# Side-chain choices for a minibinder against a DUF424 protein

The site on this DUF424 domain-containing protein from Nitrososphaerota posed a mixed chemical problem. Its strands presented hydrophobic side chains alongside arginines and exposed backbone groups, so a binder had to cover a greasy surface while accommodating its polar neighbours. Every structure and binding outcome here was computed, and none was measured in an assay.

Target sequence: MFSARSSVYDGNRMLNICDLRMLGSEVAEGELVMRISESCYGGQRVGEEEAAGLLEGSSIINMAGRECVELSIRLGIGSRDAVRHIDGVPFLLVFKA

Starting minibinder, 90 residues: MTLKEFLEILKKEVGVDFDVDELAEEFKELLSEDEEEGLKILKVVSKKDGKTYFVMVFKSEDKVILAVASEDGKKVYPISSPFEDLELDN

A model of the two together, with the target as the first chain:
Amino acid sequence: MFSARSSVYDGNRMLNICDLRMLGSEVAEGELVMRISESCYGGQRVGEEEAAGLLEGSSIINMAGRECVELSIRLGIGSRDAVRHIDGVPFLLVFKA
Amino acid sequence: MTLKEFLEILKKEVGVDFDVDELAEEFKELLSEDEEEGLKILKVVSKKDGKTYFVMVFKSEDKVILAVASEDGKKVYPISSPFEDLELDN
């Protein structure tokens, strides 16, 4: 299960998506703090099939969590080379242009 | 940390030769608006390798994401900050 928030900015569809169990978590590495916050990632609860459709339909995708990142890679949308880990949690930003 | 300092970090980490002052002015417009959310994307060509890159700012209620991405999406370097910690000038 995932939490997904989709918005459109000047014709660019941005998806902020995270693993539902990670919503509300905060991770830190050095001076960098990443909040998997309700205000950024909080939205509709969706399953894998709907998440896949949102991933395919978005121009910018901001992902937090192992399950959503691995789903995006399986679909050929995300690149493993671009995954960043912060305190063991994977994050991935995809820009499809 | 200032917007320019974040952009300098991105420039160094990715090795993309963009004009920090110009990008800072472009992104400052978005970041200064009253709207809680917004996105701006600029296309740059790096002198270092001749390749096209996208430089992006995304603003949400509680944070800002700045990123540089290669055109093929295989190299992406994001930086985020709580919005209250980002200084727009100097």
């Amino acid at each position: 299960m995932f939490s997904a928030r989709s918005s459109v900015y000047d014709g660019n569809r941005m998806l902020n998506i995270c693993d539902l169990r990670m919503l509300g978590s905060e991770v830190a590495e050095g001076e960098l703090v990443m909040r998997i916050s309700e205000s950024c990632y909080g939205g509709q609860r969706v399953g894998e099939e709907e998440a896949a459709g949102l991933l395919e339909g978005s121009s910018i995708i901001n992902m937090a969590g192992r399950e959503c990142v691995e789903l995006s890679i399986r679909l050929g949308i995300g690149s493993r080379d671009a995954v960043r880990h912060i305190d063991g949690v994977p994050f991935l930003l995809v820009f499809k242009a | 940390m200032t917007l320019k300092e974040f952009l300098e970090i991105l420039k160094k980490e990715v090795g993309v030769d963009f004009d920090v002052d110009e990008l800072a002015e472009e992104f400052k417009e978005l970041l200064s608006e009253d709207e809680e959310e917004g996105l701006k994307i600029l296309k740059v060509v790096s002198k270092k390798d001749g390749k096209t890159y996208f430089v992006m700012v995304f603003k949400s209620e509680d944070k800002v994401i700045l990123a540089v991405a290669s055109e093929d999406g295989k190299k992406v370097y994001p930086i985020s900050s709580p919005f209250e910690d980002l200084e727009l000038d100097n």

Each variant was built on the current lead, initially the starting design. All substitutions were in the binder, and target residues are identified as such.

## 1. V76S and S80Q

On strand 4, V76 rested against target L93, while S80 grazed target L32, V33 and M34. V76S with S80Q gave a likely better binder than the start and became the current lead. S76 touched target A82 and L93 and hydrogen-bonded to the L93 backbone. Q80 met target M34 and R35 and bonded to the R35 backbone. Either backbone interaction could have helped.

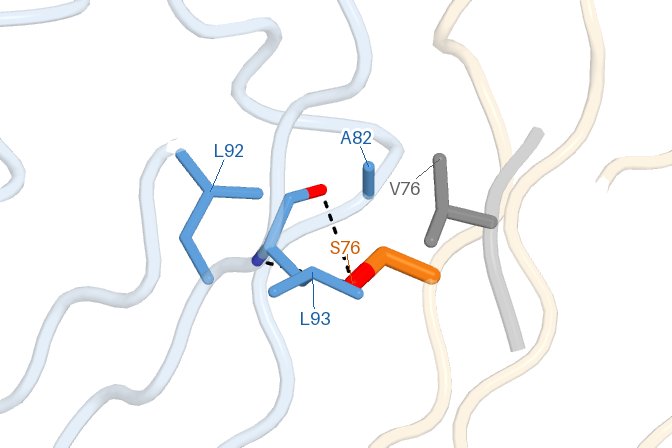
V76S beside target A82, L92 and L93, with the old side chain gray, the new one orange and target residues blue. Only one of the repeated predictions is pictured each time, with dashes for its possible hydrogen bonds; the text counts only contacts that most of the models share.

## 2. K74R and Q80R

Loop residue K74 skimmed target S79, D81 and A82, and Q80 bonded to the target R35 backbone. For K74R with Q80R, the predicted binding verdict was strongly unfavorable. No reliable bound arrangement emerged. Repulsion between R80 and target R35 was plausible, but neither substitution was isolated.

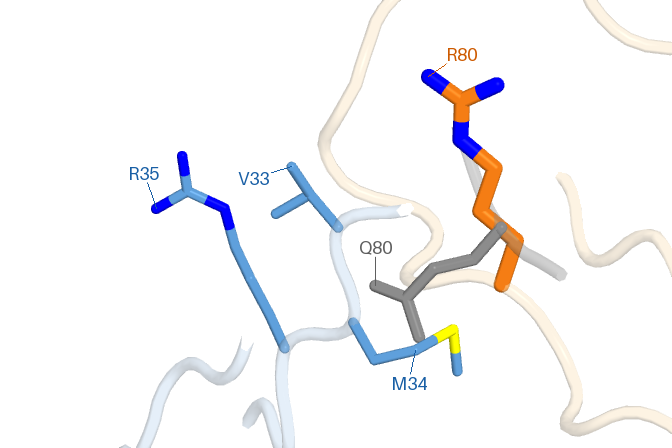
Q80R with target V33, M34 and R35.

## 3. A67I

A67, on strand 3, lay against target L93. A67I tended to worsen modelled binding. Isoleucine kept that contact, but binder I41 lost target I60 and binder A69 lost target F95. The extra bulk probably propped neighbouring hydrophobic surfaces apart.

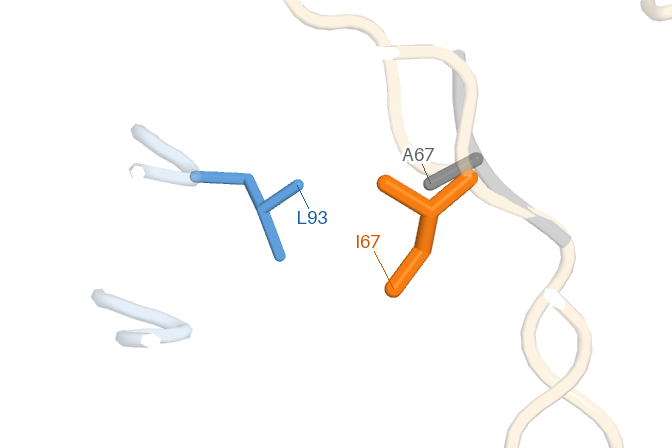
A67I beside target L93.

## 4. E37I and K75E

Loop residue E37 formed a salt bridge with target R5 and a hydrogen bond with target Y9, while K75 on strand 4 brushed target A82. E37I with K75E was expected to weaken the complex. I37 still touched target Y9 but lost both polar interactions, a likely cost. E75 remained peripheral, although its contribution was unresolved.

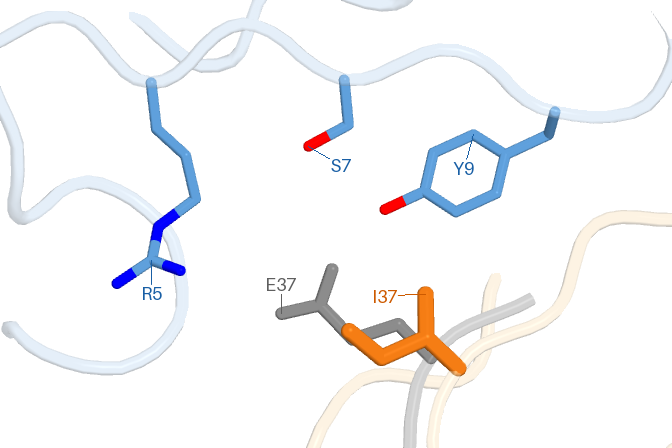
E37I near target R5, S7 and Y9.

## 5. E37N

E37N alone replaced the same glutamate that engaged target R5 and Y9. Binding dropped, per the model. Asparagine stayed against target Y9 without the salt bridge or hydrogen bond, suggesting that polarity could not replace glutamate's charge and reach.

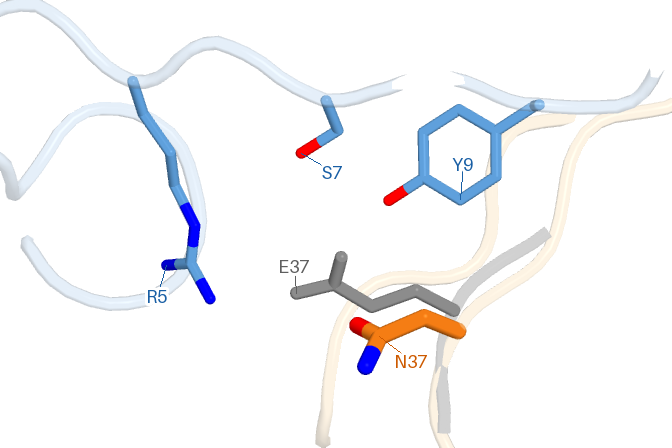
E37N near target R5, S7 and Y9.

## 6. I79K

I79, on strand 4, leaned on target L32. I79K was predicted to give a far poorer binder than the current lead. The complex could not be placed with confidence. Lysine may have been ill suited to a hydrophobic spot near positively charged target R84.

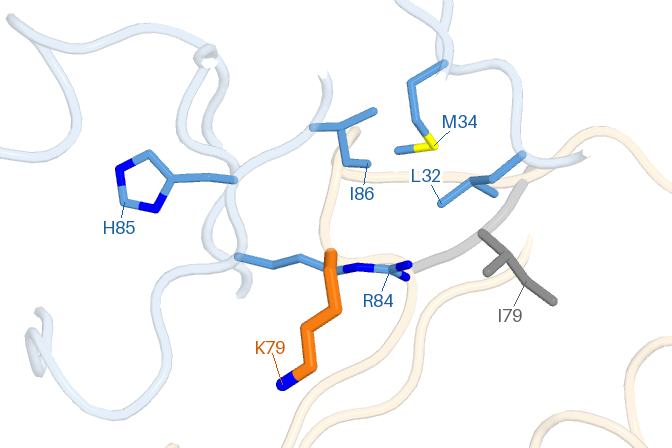
I79K laid onto the earlier design's pose, with target L32, M34, R84, H85 and I86.

## 7. L39Y and D62G

L39 on strand 1 contacted target Y9 and M14, and loop residue D62 hydrogen-bonded to target S39. For L39Y with D62G, the computed verdict was strongly unfavorable. The bound geometry was uncertain, so crowding by tyrosine and loop loosening by glycine both remained conjectures.

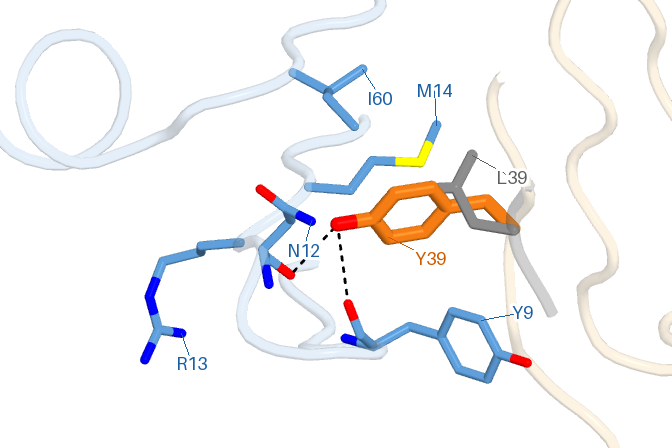
L39Y among target Y9, N12, R13, M14 and I60.

## 8. K63D

K63, on strand 3, pressed against target R35, bringing positive charges together. K63D tended to improve predicted binding greatly and became the current lead. D63 hydrogen-bonded to target S37 and touched target C40, while binder S60 settled against target S39 and C40. Relief of repulsion probably let this region seat more closely.

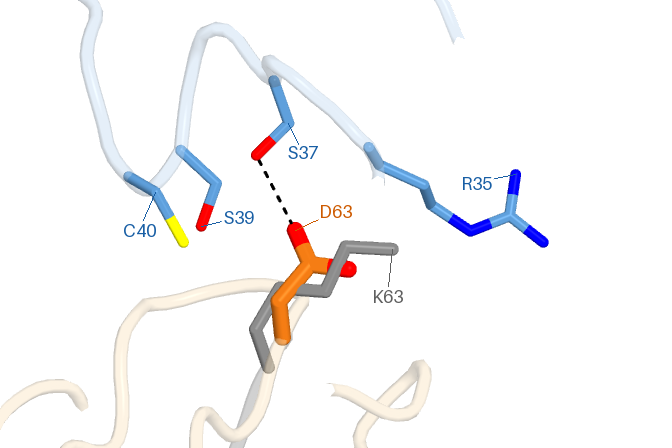
K63D with target R35, S37, S39 and C40.

## 9. Q80S

Q80 lay along target M34 and R35, bonding to the latter's backbone. Q80S was expected to leave the complex about as stable and was not retained. Serine reached the backbones of target V33 and R35 and still touched M34. Glutamine thus seemed dispensable, pointing toward V76S in variant 1, although the background had since changed.

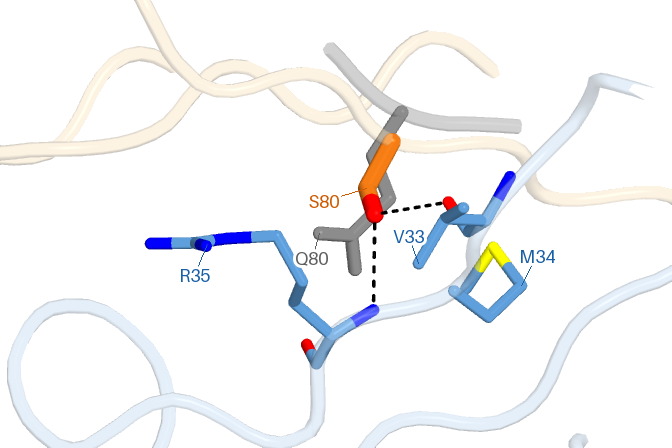
Q80S beside target V33, M34 and R35.

## 10. E61D and I79L

Loop residue E61 bonded through its backbone to target S39, and I79 now only grazed target L32, M34 and R84. With E61D and I79L, modelled binding held steady, and the current lead stayed. D61 kept the backbone bond and L79 remained lightly engaged, consistent with conservative substitutions.

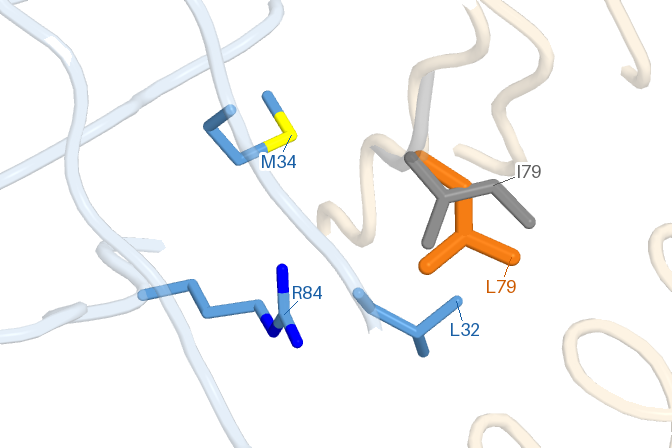
I79L near target L32, M34 and R84.

## 11. I41F and I79F

I41 on strand 1 contacted target I60 and F95, while I79 skimmed target L32, M34 and R84. I41F with I79F gave a poorer predicted binder. F41 added target N12, F79 rested on target L32, and binder Y77 lost its hydrogen bond to target R84. These contacts did not clearly explain the decline.

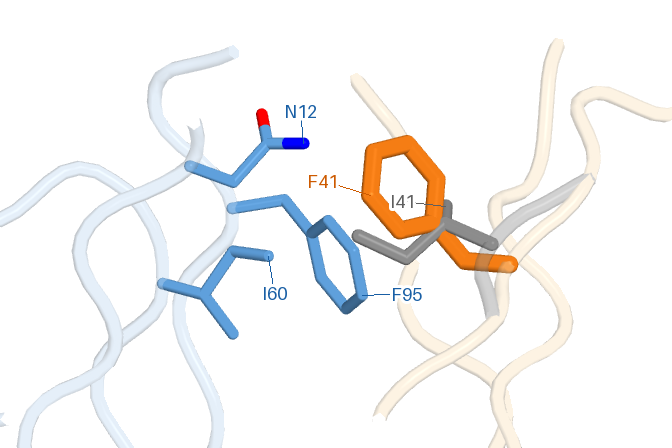
I41F with target N12, I60 and F95.

## 12. E37R and P82W

E37 engaged target R5 and Y9, and P82 on strand 4 brushed target R35. For E37R with P82W, the modelled verdict was strongly unfavorable. R37 put positive charge beside target R5 and lost the hydrogen bond to Y9, while W82 covered target V33 and R35. Although binder E61 took up a salt bridge with target R5, charge reversal probably hurt. Tryptophan may also have contributed.

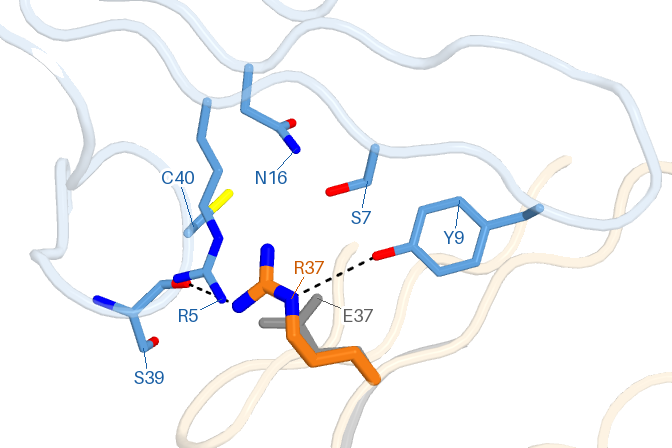
E37R among target R5, S7, Y9, N16, S39 and C40.

## 13. S76F and Q80F

S76 and Q80 hydrogen-bonded to the backbones of target L93 and R35, respectively. S76F with Q80F tended to worsen computed binding greatly. F76 spread over target A82, F91, L92 and L93, and F80 met target M34 and F91. Both hydrogen bonds vanished and binder M56 left target M14, suggesting that the rings disturbed the wider fit.

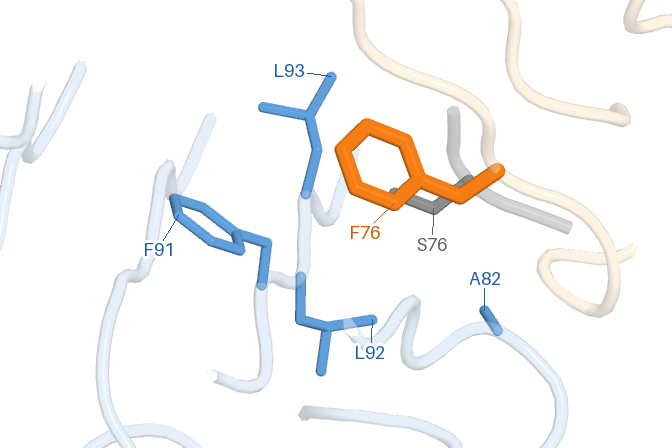
S76F with target A82, F91, L92 and L93.

## 14. P78W and Q80W

On strand 4, P78 touched target M34 and bonded through its backbone to target R84, while Q80 engaged target M34 and R35. P78W with Q80W was expected to weaken the complex severely. W78 lay against target R84 and F91, and W80 against target V33, M34 and R35. Binder M56 lost target M14 and L93, as though the added bulk had lifted the sheet.

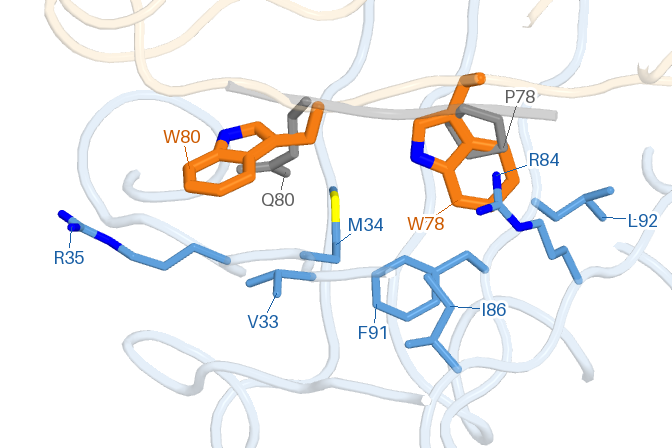
P78W and Q80W among target V33, M34, R35, R84, I86, F91 and L92.

## 15. E61S and Q80L

The E61 backbone bonded to target S39, and Q80 to the target R35 backbone. With E61S and Q80L, predicted binding dropped. S61 only brushed target S39, L80 kept only target M34, and binder D62 lost its backbone bond to target S39. A shifted loop or a poorly fitting leucine could have been responsible.

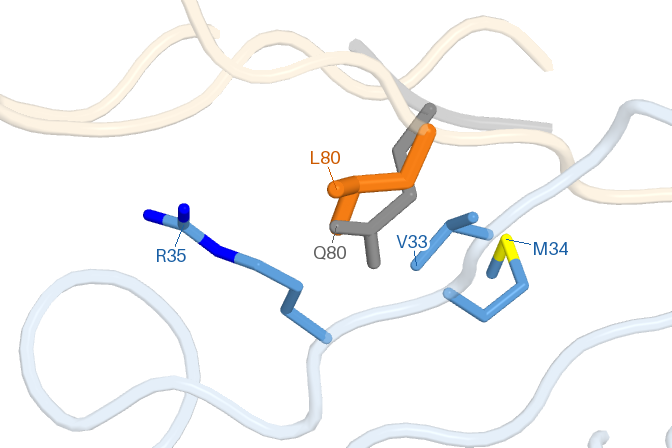
Q80L beside target V33, M34 and R35.

## 16. Y77L and Q80S

Y77 on strand 4 touched and hydrogen-bonded to target R84, and Q80 contacted target M34 and R35. Y77L with Q80S gave a better predicted binder and became the current lead. L77 contacted target L32 and R84, while S80 paired backbone to backbone with target V33. On helix 1, binder I9 and K12 reached target E31, the latter through a salt bridge, though binder E13 brought a like charge nearby. Since Q80S alone had been neutral, leucine probably drove the gain, perhaps aided by serine.

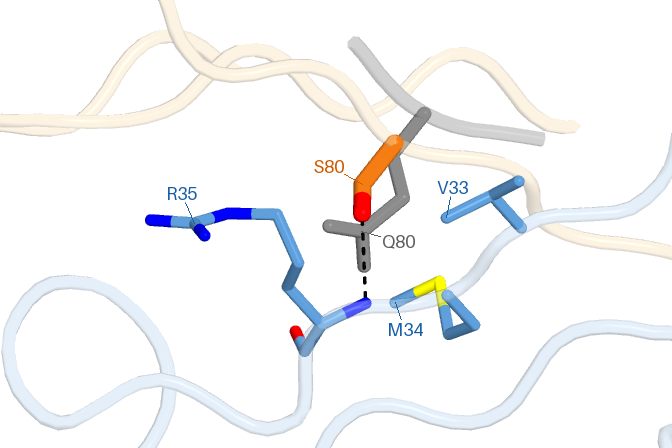
Q80S with target V33, M34 and R35.

## 17. S80A

S80 touched target M34 and bonded to the backbones of target V33 and R35. For S80A, the predicted verdict was neutral, and serine was kept. Alanine preserved the backbone pairing with target V33 and contacted M34 and R35, so the hydroxyl appeared unnecessary.

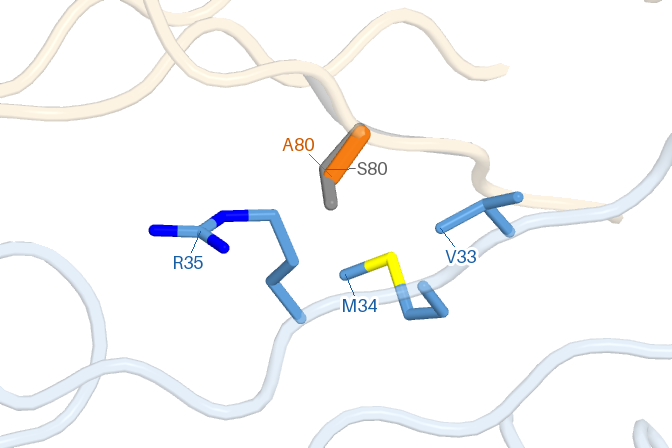
S80A with target V33, M34 and R35.

## 18. M56A and S81V

M56 on strand 2 spanned target M14, L93 and F95, while S81 on strand 4 grazed target R35. M56A with S81V tended to worsen modelled binding. A56 reached only target F95, and V81 made no lasting contact. Lost hydrophobic coverage was a plausible cause, though the substitutions were not separated.

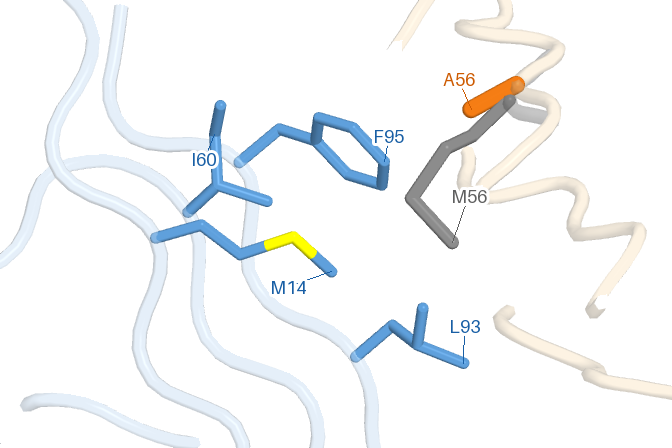
M56A among target M14, I60, L93 and F95.

## The final design

Variant 16 ranked best overall, with a confidently modelled interface and far better predicted binding than the start. It carried K63D, V76S and Y77L, position 80 having returned to serine.

Final sequence: MTLKEFLEILKKEVGVDFDVDELAEEFKELLSEDEEEGLKILKVVSKKDGKTYFVMVFKSEDDVILAVASEDGKKSLPISSPFEDLELDN

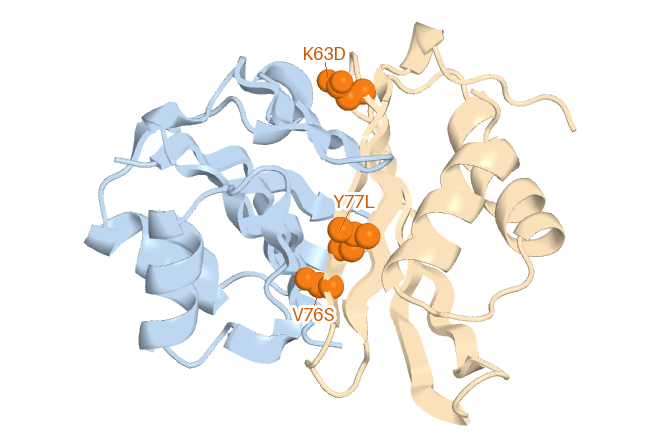
The whole final complex, with the target pale blue, the binder pale orange and side chains differing from the start as orange spheres.

## What this target wants

The predictions favored a closely fitted hydrophobic centre, with binder L39, I41, F54, M56 and F58 covering target Y9, M14, I60, L93 and F95. Alanine suited position 67, and leucine at 77 and isoleucine or leucine at 79 suited the region around target L32.

Around that centre, they favored acidic side chains facing arginines: binder E37 by target R5 and Y9, and binder D63 by target R35, S37 and S39. Serine at 76 could bond to the target backbone, while position 80 accepted serine, alanine or glutamine.

The predictions disfavored lysine at 63 or 79, loss of the glutamate at 37, and added bulk at 67. Every variant introducing large aromatic side chains also fared worse, although all involved paired substitutions. New local contacts often came at the expense of the surrounding fit.